# Fitting a nanobody to a DUF1670 protein

The target is a DUF1670 domain-containing protein from Bacillota, or possibly one domain of it: MNQVFRKHGAPGLYHDIGPSISHKAWIVSIYLEYKTYSEIARTTRHSTTSIKRYIMDFARVVLCIQKGLSLTETAHIAGISERLAREYAGLYLRYNTPEHAERLQDLITKASRNVAGQEQKGGLAVS

The starting binder is a 116-residue nanobody: QVQLQESGGGLVQAGGSLRLSCAASGNISSINQRGWYRQAPGKEREFVAGIVGDIQVSADSVKGRFTISRDNAKNTVYLQMNSLKPEDTAVYYCAANSNFFGLSYWGQGTQVTVSS

Predicted structure:
Amino acid sequence: MNQVFRKHGAPGLYHDIGPSISHKAWIVSIYLEYKTYSEIARTTRHSTTSIKRYIMDFARVVLCIQKGLSLTETAHIAGISERLAREYAGLYLRYNTPEHAERLQDLITKASRNVAGQEQKGGLAVS
Amino acid sequence: QVQLQESGGGLVQAGGSLRLSCAASGNISSINQRGWYRQAPGKEREFVAGIVGDIQVSADSVKGRFTISRDNAKNTVYLQMNSLKPEDTAVYYCAANSNFFGLSYWGQGTQVTVSS
């Protein structure tokens, strides 16, 4: 909205993300709007490595939610605060729409492969 | 094949309270996400509050004033609306989504009017 998402805040040098949403959740929201990693890095002034990490943490939250885990369990497994896990759950609720289904599915598929090394696939190589 | 029915809307003075209800029926076994949205005249529909599992979230504009809750025995979610403001005037819709992406069900809406 500004070009990154439609909020009143100023995204300039300091990345105003509004009063109740963390910078990490803001970055994830831009990804969910079908922006590329390069576009997100330019807009938010974060490295691609950090952006990918935030997006994967969001995906782990979604996976935990789909398994019926509590907020506390979800935050613990994703390795993030409960506050951030709640923000990510809110993004999932808002973006679980037909328009965003493809991006969410792609993300969950990638996240499942990254987590699968822990006994889910017995060391099978993932391409 | 999922039906959602809102109730509890009406006219209330600023500072007052209302409790909206959304009962779900039909093939609800796949429904894990419930939420409330609202649409004021001439505006786009906006998220108000939602619940998935034991996680409740609410929009900034209603944080601290509106609370979503669930009664699983009745397949019903509630929106408790406190400290109502004229800006809260809208048609309120409940929604339900599956765990899997892109499947949504919507109620018919209930009018909430907050007078000053």

The site is mostly helical. The binder's CDR2 loop rests on target Ile65, Leu71, Ala89 and Leu93, while CDR3 reaches target Gln66, the loop residue Asn96 and the helix carrying Ala101 and Gln105. Numbering runs sequentially along each chain, without an antibody scheme.

All structures and binding changes here are a computer model's predictions, not observations. Each mutant alters the binder and is compared with the running best, initially the starting nanobody.

1. Asn32Ser in CDR1, with Ser98Phe and Ser104Gly in CDR3, comes out behind in the prediction. Ser32 gains a hydrogen bond to the backbone of target Ile65, and Phe98 lies against target Asn96. But the binder shifts, and its Gln33 loses a hydrogen bond to Asn96, so the new contacts may come at the expense of old ones.

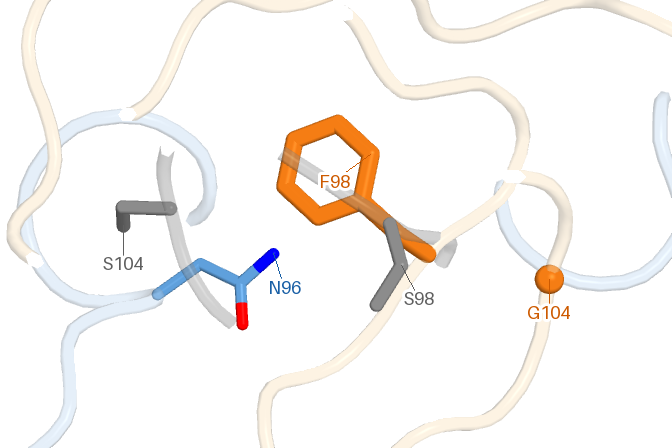
Ser98Phe and Ser104Gly near target Asn96, with old side chains gray, new ones orange and target residues blue. The close-ups each come from a single predicted structure, whose polar contacts are dashed; the text follows the consensus of the predictions, so the two can differ.

2. Gly50Arg, Ile51Met and Val52Phe, all in CDR2, give a large predicted loss. Arg50 hydrogen-bonds to the backbone of target Leu93, while Phe52 covers only what valine already did, target Ile65 and Leu93. The binder moves, perhaps to accommodate the extra bulk.

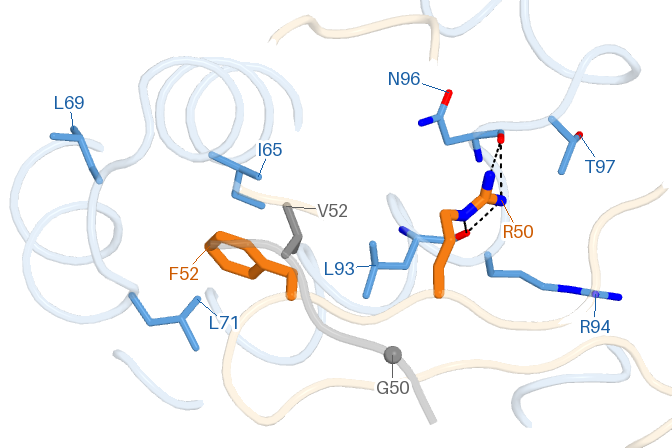
Val52Phe and Gly50Arg with target Ile65, Leu71, Leu93 and Asn96.

3. With Val52Ile, Ile55Tyr and Phe101Gly, the nanobody is much less likely to bind, by the model. Ile52 keeps valine's partners, and Tyr55 adds hydrogen bonds to target Thr74 and the Ser70 backbone. Gly101 gains a backbone bond to target Asn96 but gives up the ring's broad contact with target Tyr92, Ala101, Leu104, Gln105 and Ile108. That uncovered surface may be the cost.

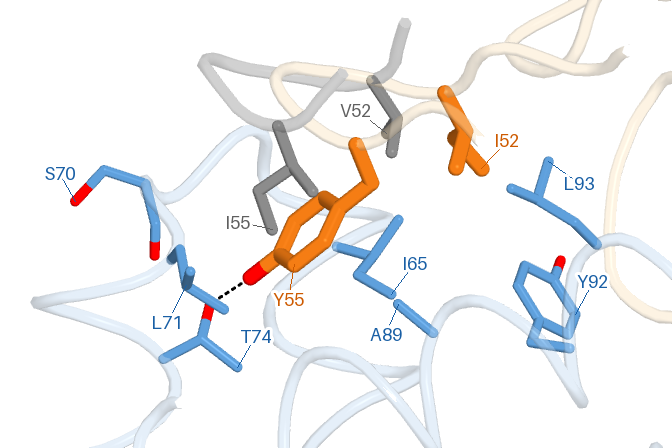
Ile55Tyr and Val52Ile with target Ile65, Ser70, Thr74 and Leu93.

4. Phe101Gly paired with Gly102Pro is predicted to be helpful and becomes the running best. The ring's contacts vanish again, but Gly101 takes over the backbone bond to target Asn96 from position 102, and Pro102 nestles against target Thr97, Pro98 and Ala101. Binder Gln33 and Tyr37 gain bonds to the backbone of target Leu93 and Arg94, respectively. A flexible glycine beside a rigid proline plausibly shapes the loop to this surface.

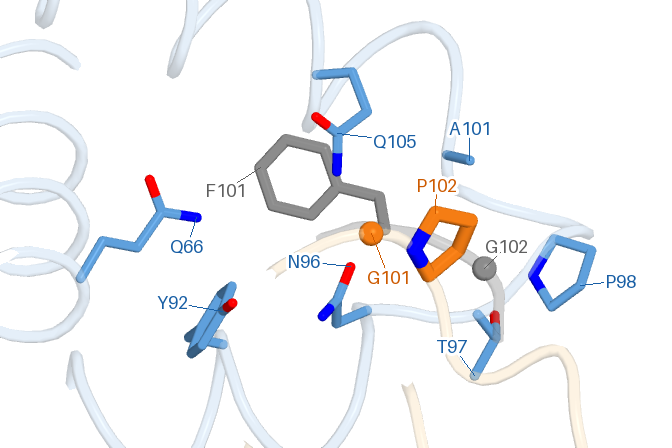
Phe101Gly and Gly102Pro with target Tyr92, Asn96, Thr97, Pro98 and Ala101.

5. Ile55Tyr and Ser58Tyr together are predicted to be harmful. Tyr55 retains isoleucine's hydrophobic contacts and hydrogen-bonds to target Thr74, whereas Tyr58 only brushes target Arg94. Binder Tyr37 loses its bond to the Arg94 backbone. The second ring may be an awkward fit, though the contacts do not settle this.

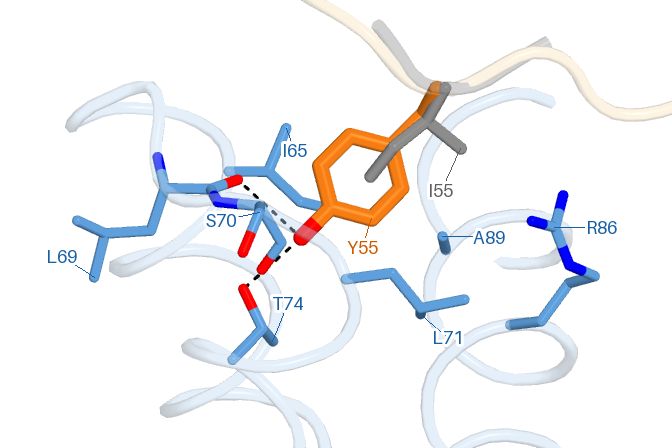
Ile55Tyr with target Ile65, Leu71, Thr74 and Ala89.

6. Ile51Leu and Leu103Val are predicted to be harmless, leaving the running best in place. Position 51 still only grazes target Leu93, and Val103 preserves the backbone-to-backbone hydrogen bond with target Asn96. Binder Tyr37 loses its Arg94 bond here too, so that bond alone seems not to decide an outcome.

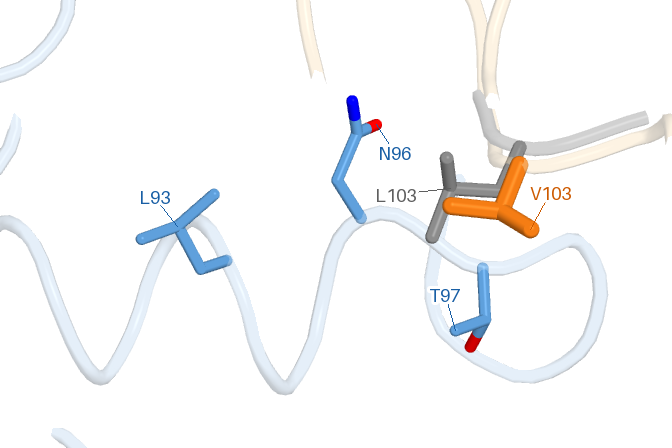
Leu103Val with target Leu93, Asn96 and Thr97.

7. Gln56Asn, Asn97Arg and Pro102Ile bring a predicted loss. Asn56 adds a hydrogen bond to target Arg86, but Arg97 finds little to hold, and Ile102 keeps none of proline's contacts. The binder shifts, and its Gln33 and Tyr37 release the target backbone, which may outweigh the new bond.

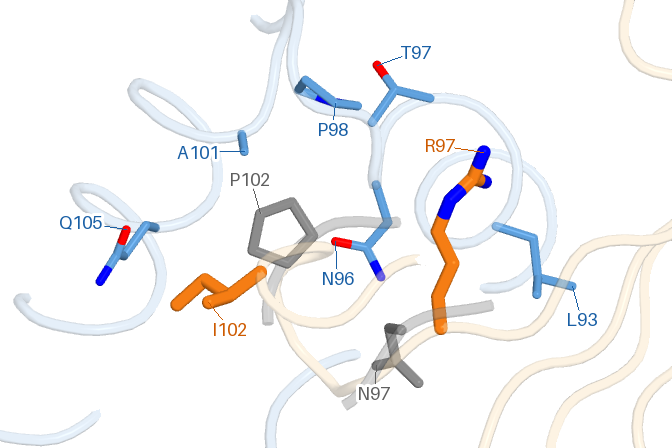
Pro102Ile and Asn97Arg with target Asn96, Thr97, Pro98 and Ala101.

8. The mutant carrying Val52Met, Pro102Ser and Leu103Tyr comes out far behind in the prediction. Met52 extends to target Tyr92, but little Ser102 hardly reaches target Ala101, and Tyr103 lacks the backbone bond to target Asn96. With neighboring CDR3 contacts gone and the binder displaced, the loop appears to have lost its seat.

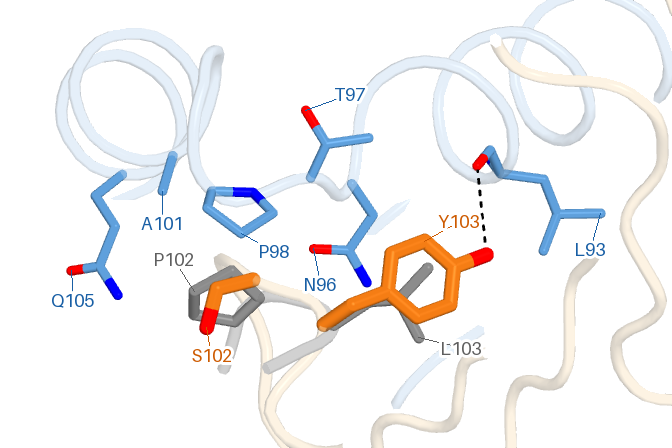
Pro102Ser and Leu103Tyr with target Asn96, Thr97, Pro98 and Ala101.

9. Gly50Arg with Leu103Gly is predicted to be very harmful. Arg50 bonds to the backbone of target Leu93 and Asn96, while Gly103 loses steady contact. The binder shifts, bringing its Lys63 near the like-charged target Arg94. Glycine can form backbone bonds, so the loss at 103 may reflect a looser or displaced loop.

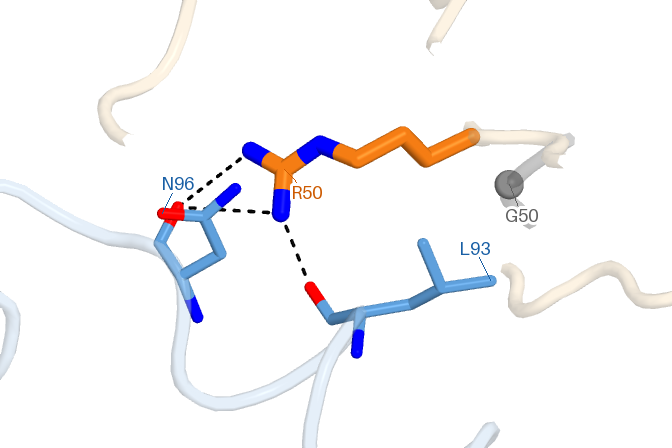
Gly50Arg with target Leu93 and Asn96.

10. Phe100Leu and Pro102Ser make the nanobody much less likely to bind, by the model. Position 100 moves from target Gln66 to Ile108, and Ser102 makes no lasting contact. Binder Leu103, though unchanged, loses its backbone bond to target Asn96, suggesting that these CDR3 residues position one another.

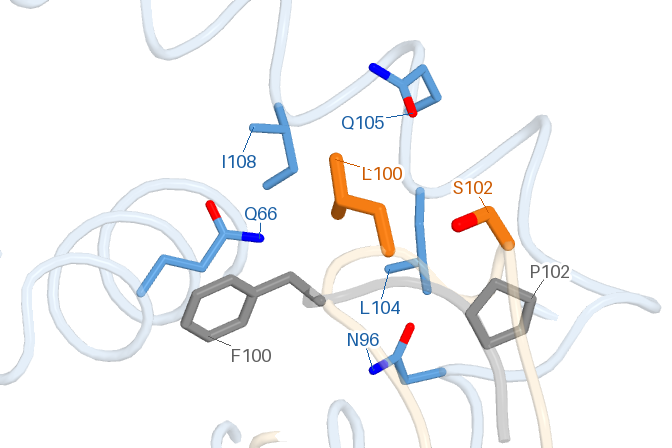
Phe100Leu and Pro102Ser with target Gln66, Asn96 and Ile108, the old binder laid onto the new pose.

11. Ile51Phe and Gly101Leu come out behind in the prediction. Phe51 remains marginal. Leu101 recovers part of the original phenylalanine's patch, including target Tyr92, Leu104 and Gln105, but drops the backbone bond to target Asn96 as the binder moves. Filling this patch may conflict with the fit that glycine and proline allow.

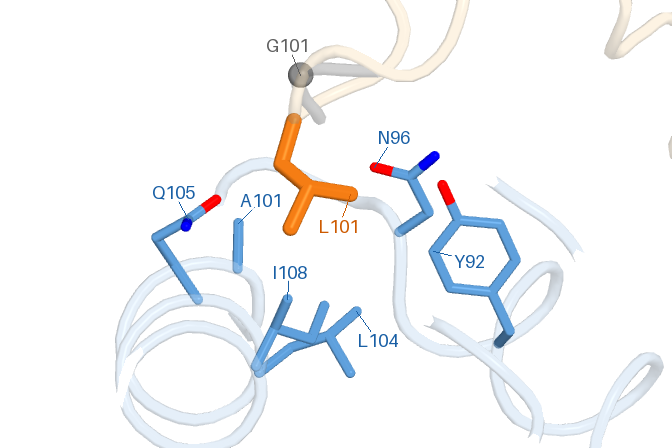
Gly101Leu with target Tyr92, Asn96, Leu104 and Gln105.

12. For Val52Tyr with Pro102Gln, the predicted loss is large. Tyr52 keeps target Ile65 and Leu93 and adds a bond to the Leu69 backbone. Polar, flexible Gln102 abandons proline's patch and only skims target Asn96. The binder shifts, and either crowding in CDR2 or loosening in CDR3 could be responsible.

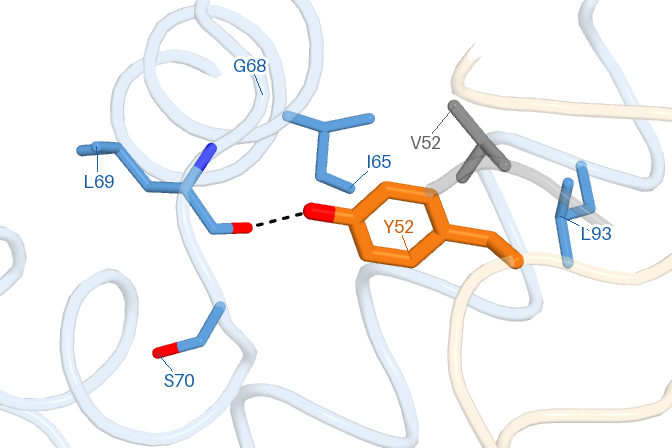
Val52Tyr with target Ile65, Leu69 and Leu93.

13. Ile51Tyr and Pro102Ile come out level in the prediction, so the running best stays. Tyr51 is as peripheral as isoleucine. This time Ile102 rests on target Ala101 and Gln105, and binder Leu103 picks up target Thr97. Another nonpolar residue can evidently stand in for proline, which hints that the other replacements contributed to mutant 7's loss.

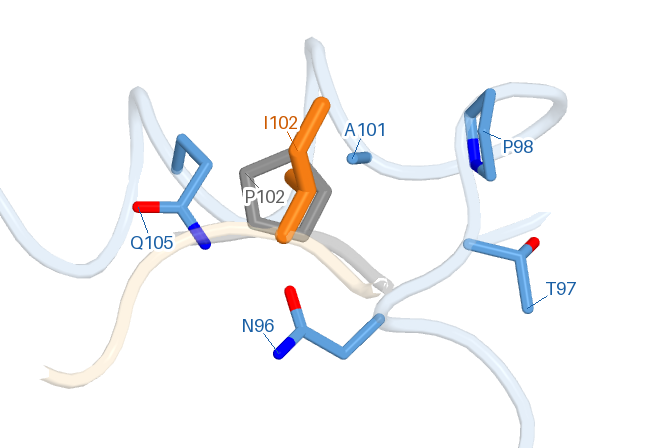
Pro102Ile with target Thr97, Pro98, Ala101 and Gln105.

14. Gly50Asp, Ile55Val and Phe100Met are predicted to be strongly harmful. Met100 keeps the contact with target Gln66. However, Asp50 presses a charge against hydrophobic target Leu93, and the shorter Val55 holds target Ala89 while losing Ile65 and Leu71. Both the charge and the reduced coverage are plausible costs.

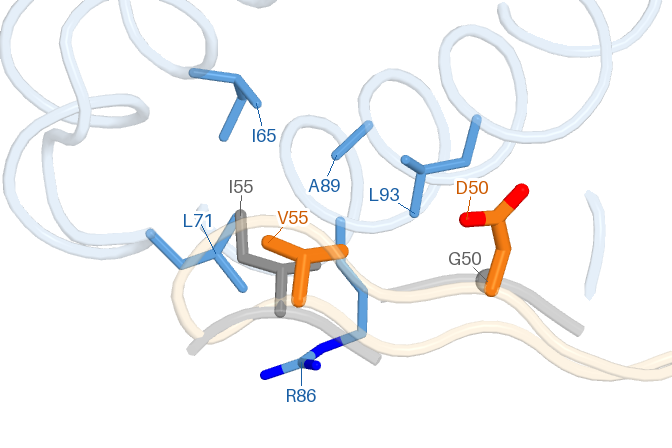
Ile55Val and Gly50Asp with target Ile65, Leu71, Ala89 and Leu93.

15. Val52Ile, Ile55Tyr and Val57Ala give a predicted gain and become the running best. Ile52 stays on target Ile65 and Leu93. Tyr55 covers target Ile65, Leu71 and Ala89 while hydrogen-bonding to Thr74 and the backbone of Leu69, Ser70 and Leu71. Ala57 largely withdraws from target Gly90 and Leu93. Since Tyr55 also appears in mutants 3 and 5, context seems important: the smaller alanine may help it settle.

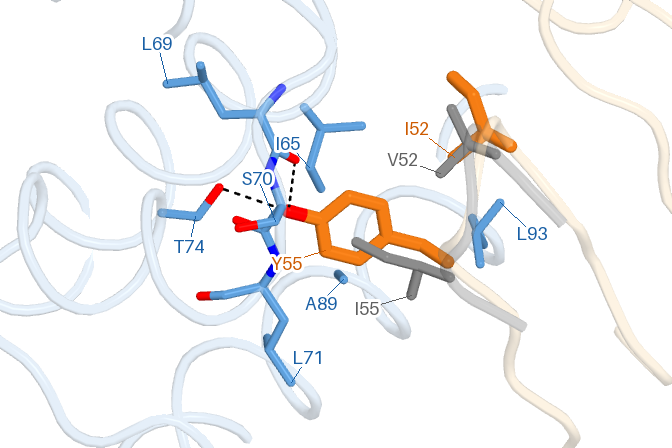
Ile55Tyr and Val52Ile with target Ile65, Leu69, Ser70, Leu71, Thr74 and Leu93.

16. Gln33Arg, Ile51Pro and Tyr55Asn come out far behind in the prediction. Arg33 loses glutamine's bonds to target Leu93 and Asn96, and neither Pro51 nor Asn55 holds the target. The binder adopts a different pose altogether, probably because two anchors go at once, though proline could also distort CDR2.

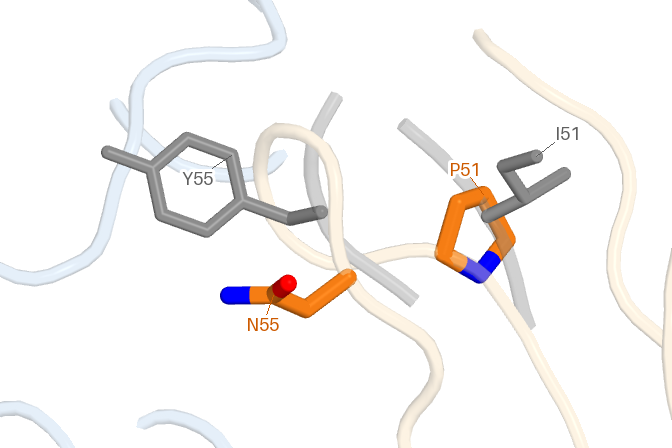
Tyr55Asn and Ile51Pro, the old binder laid onto the new pose, with no target residue close enough to draw.

17. Ile51Trp, Gly101Arg and Pro102Lys produce a large predicted loss. Trp51 adds no real contact. Arg101 trades the backbone bond with target Asn96 for contact with Gln66 and Gln105, and Lys102 leaves proline's patch. The binder shifts; long, charged side chains seem ill suited to this compact stretch of loop.

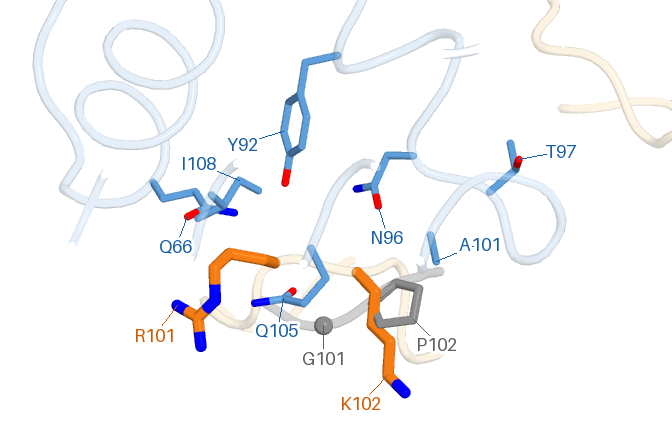
Gly101Arg and Pro102Lys with target Gln66, Asn96, Ala101 and Gln105.

18. With Ile51Thr, Tyr55Val and Leu103Glu, the nanobody is far less likely to bind, by the model. Thr51 stays at the margin. Val55 still touches target Leu71 and Ala89 but has no hydroxyl to sustain tyrosine's hydrogen bonds. Glu103 lets go of target Asn96, as does binder Gly101, so both loops appear weakened.

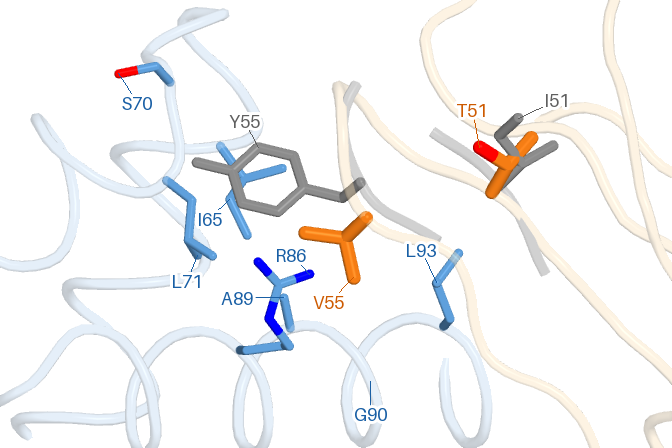
Tyr55Val and Ile51Thr with target Ile65, Leu71, Ala89 and Leu93.

The overall best is mutant 15, which combines Val52Ile, Ile55Tyr and Val57Ala with the earlier Phe101Gly and Gly102Pro. It comes out far ahead of the start in the prediction, with a confidently modelled interface.

Its sequence is: QVQLQESGGGLVQAGGSLRLSCAASGNISSINQRGWYRQAPGKEREFVAGIIGDYQASADSVKGRFTISRDNAKNTVYLQMNSLKPEDTAVYYCAANSNFGPLSYWGQGTQVTVSS

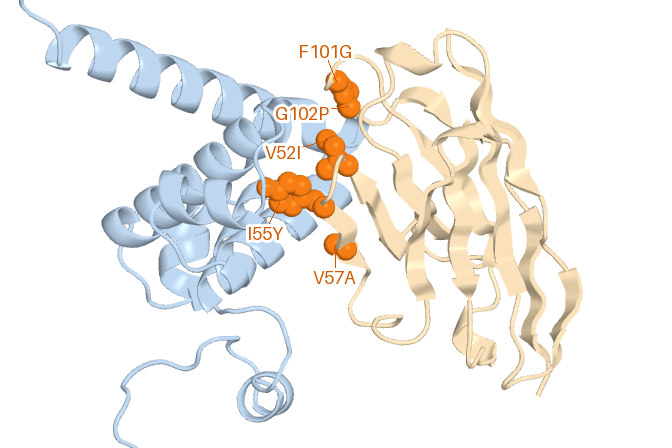
The final complex, target pale blue and binder pale orange, with side chains that differ from the start as orange spheres.

What does this target want? In CDR2, the predictions favor a branched hydrophobic residue at 52, over target Ile65 and Leu93. At 55 they favor tyrosine, which serves both the hydrophobic patch and its polar rim, when accompanied by Ile52 and Ala57. In CDR3 they favor Gly101 and Pro102 as a pair, followed by leucine or valine at 103, with the backbones of 101 and 103 bonded to target Asn96. Isoleucine can serve at 102, and binder Phe100 rests on target Gln66.

The rest of the modelled grip comes from binder Gln33, hydrogen-bonded to target Leu93 and Asn96, and from the framework: aromatic Tyr37 and Phe47 meet target Leu93 and Arg94, and Arg45 forms a salt bridge with target Glu99. Binder position 51 contributes little directly and accepts leucine or tyrosine.

The predictions disfavor mutants with a charge in place of Gly50, larger residues than isoleucine at 52, small ones at 55, or polar ones at 102, although each was tried alongside other replacements. Above all, they favor keeping both loops seated, since extra contacts that come with a displaced binder repeatedly fail to pay.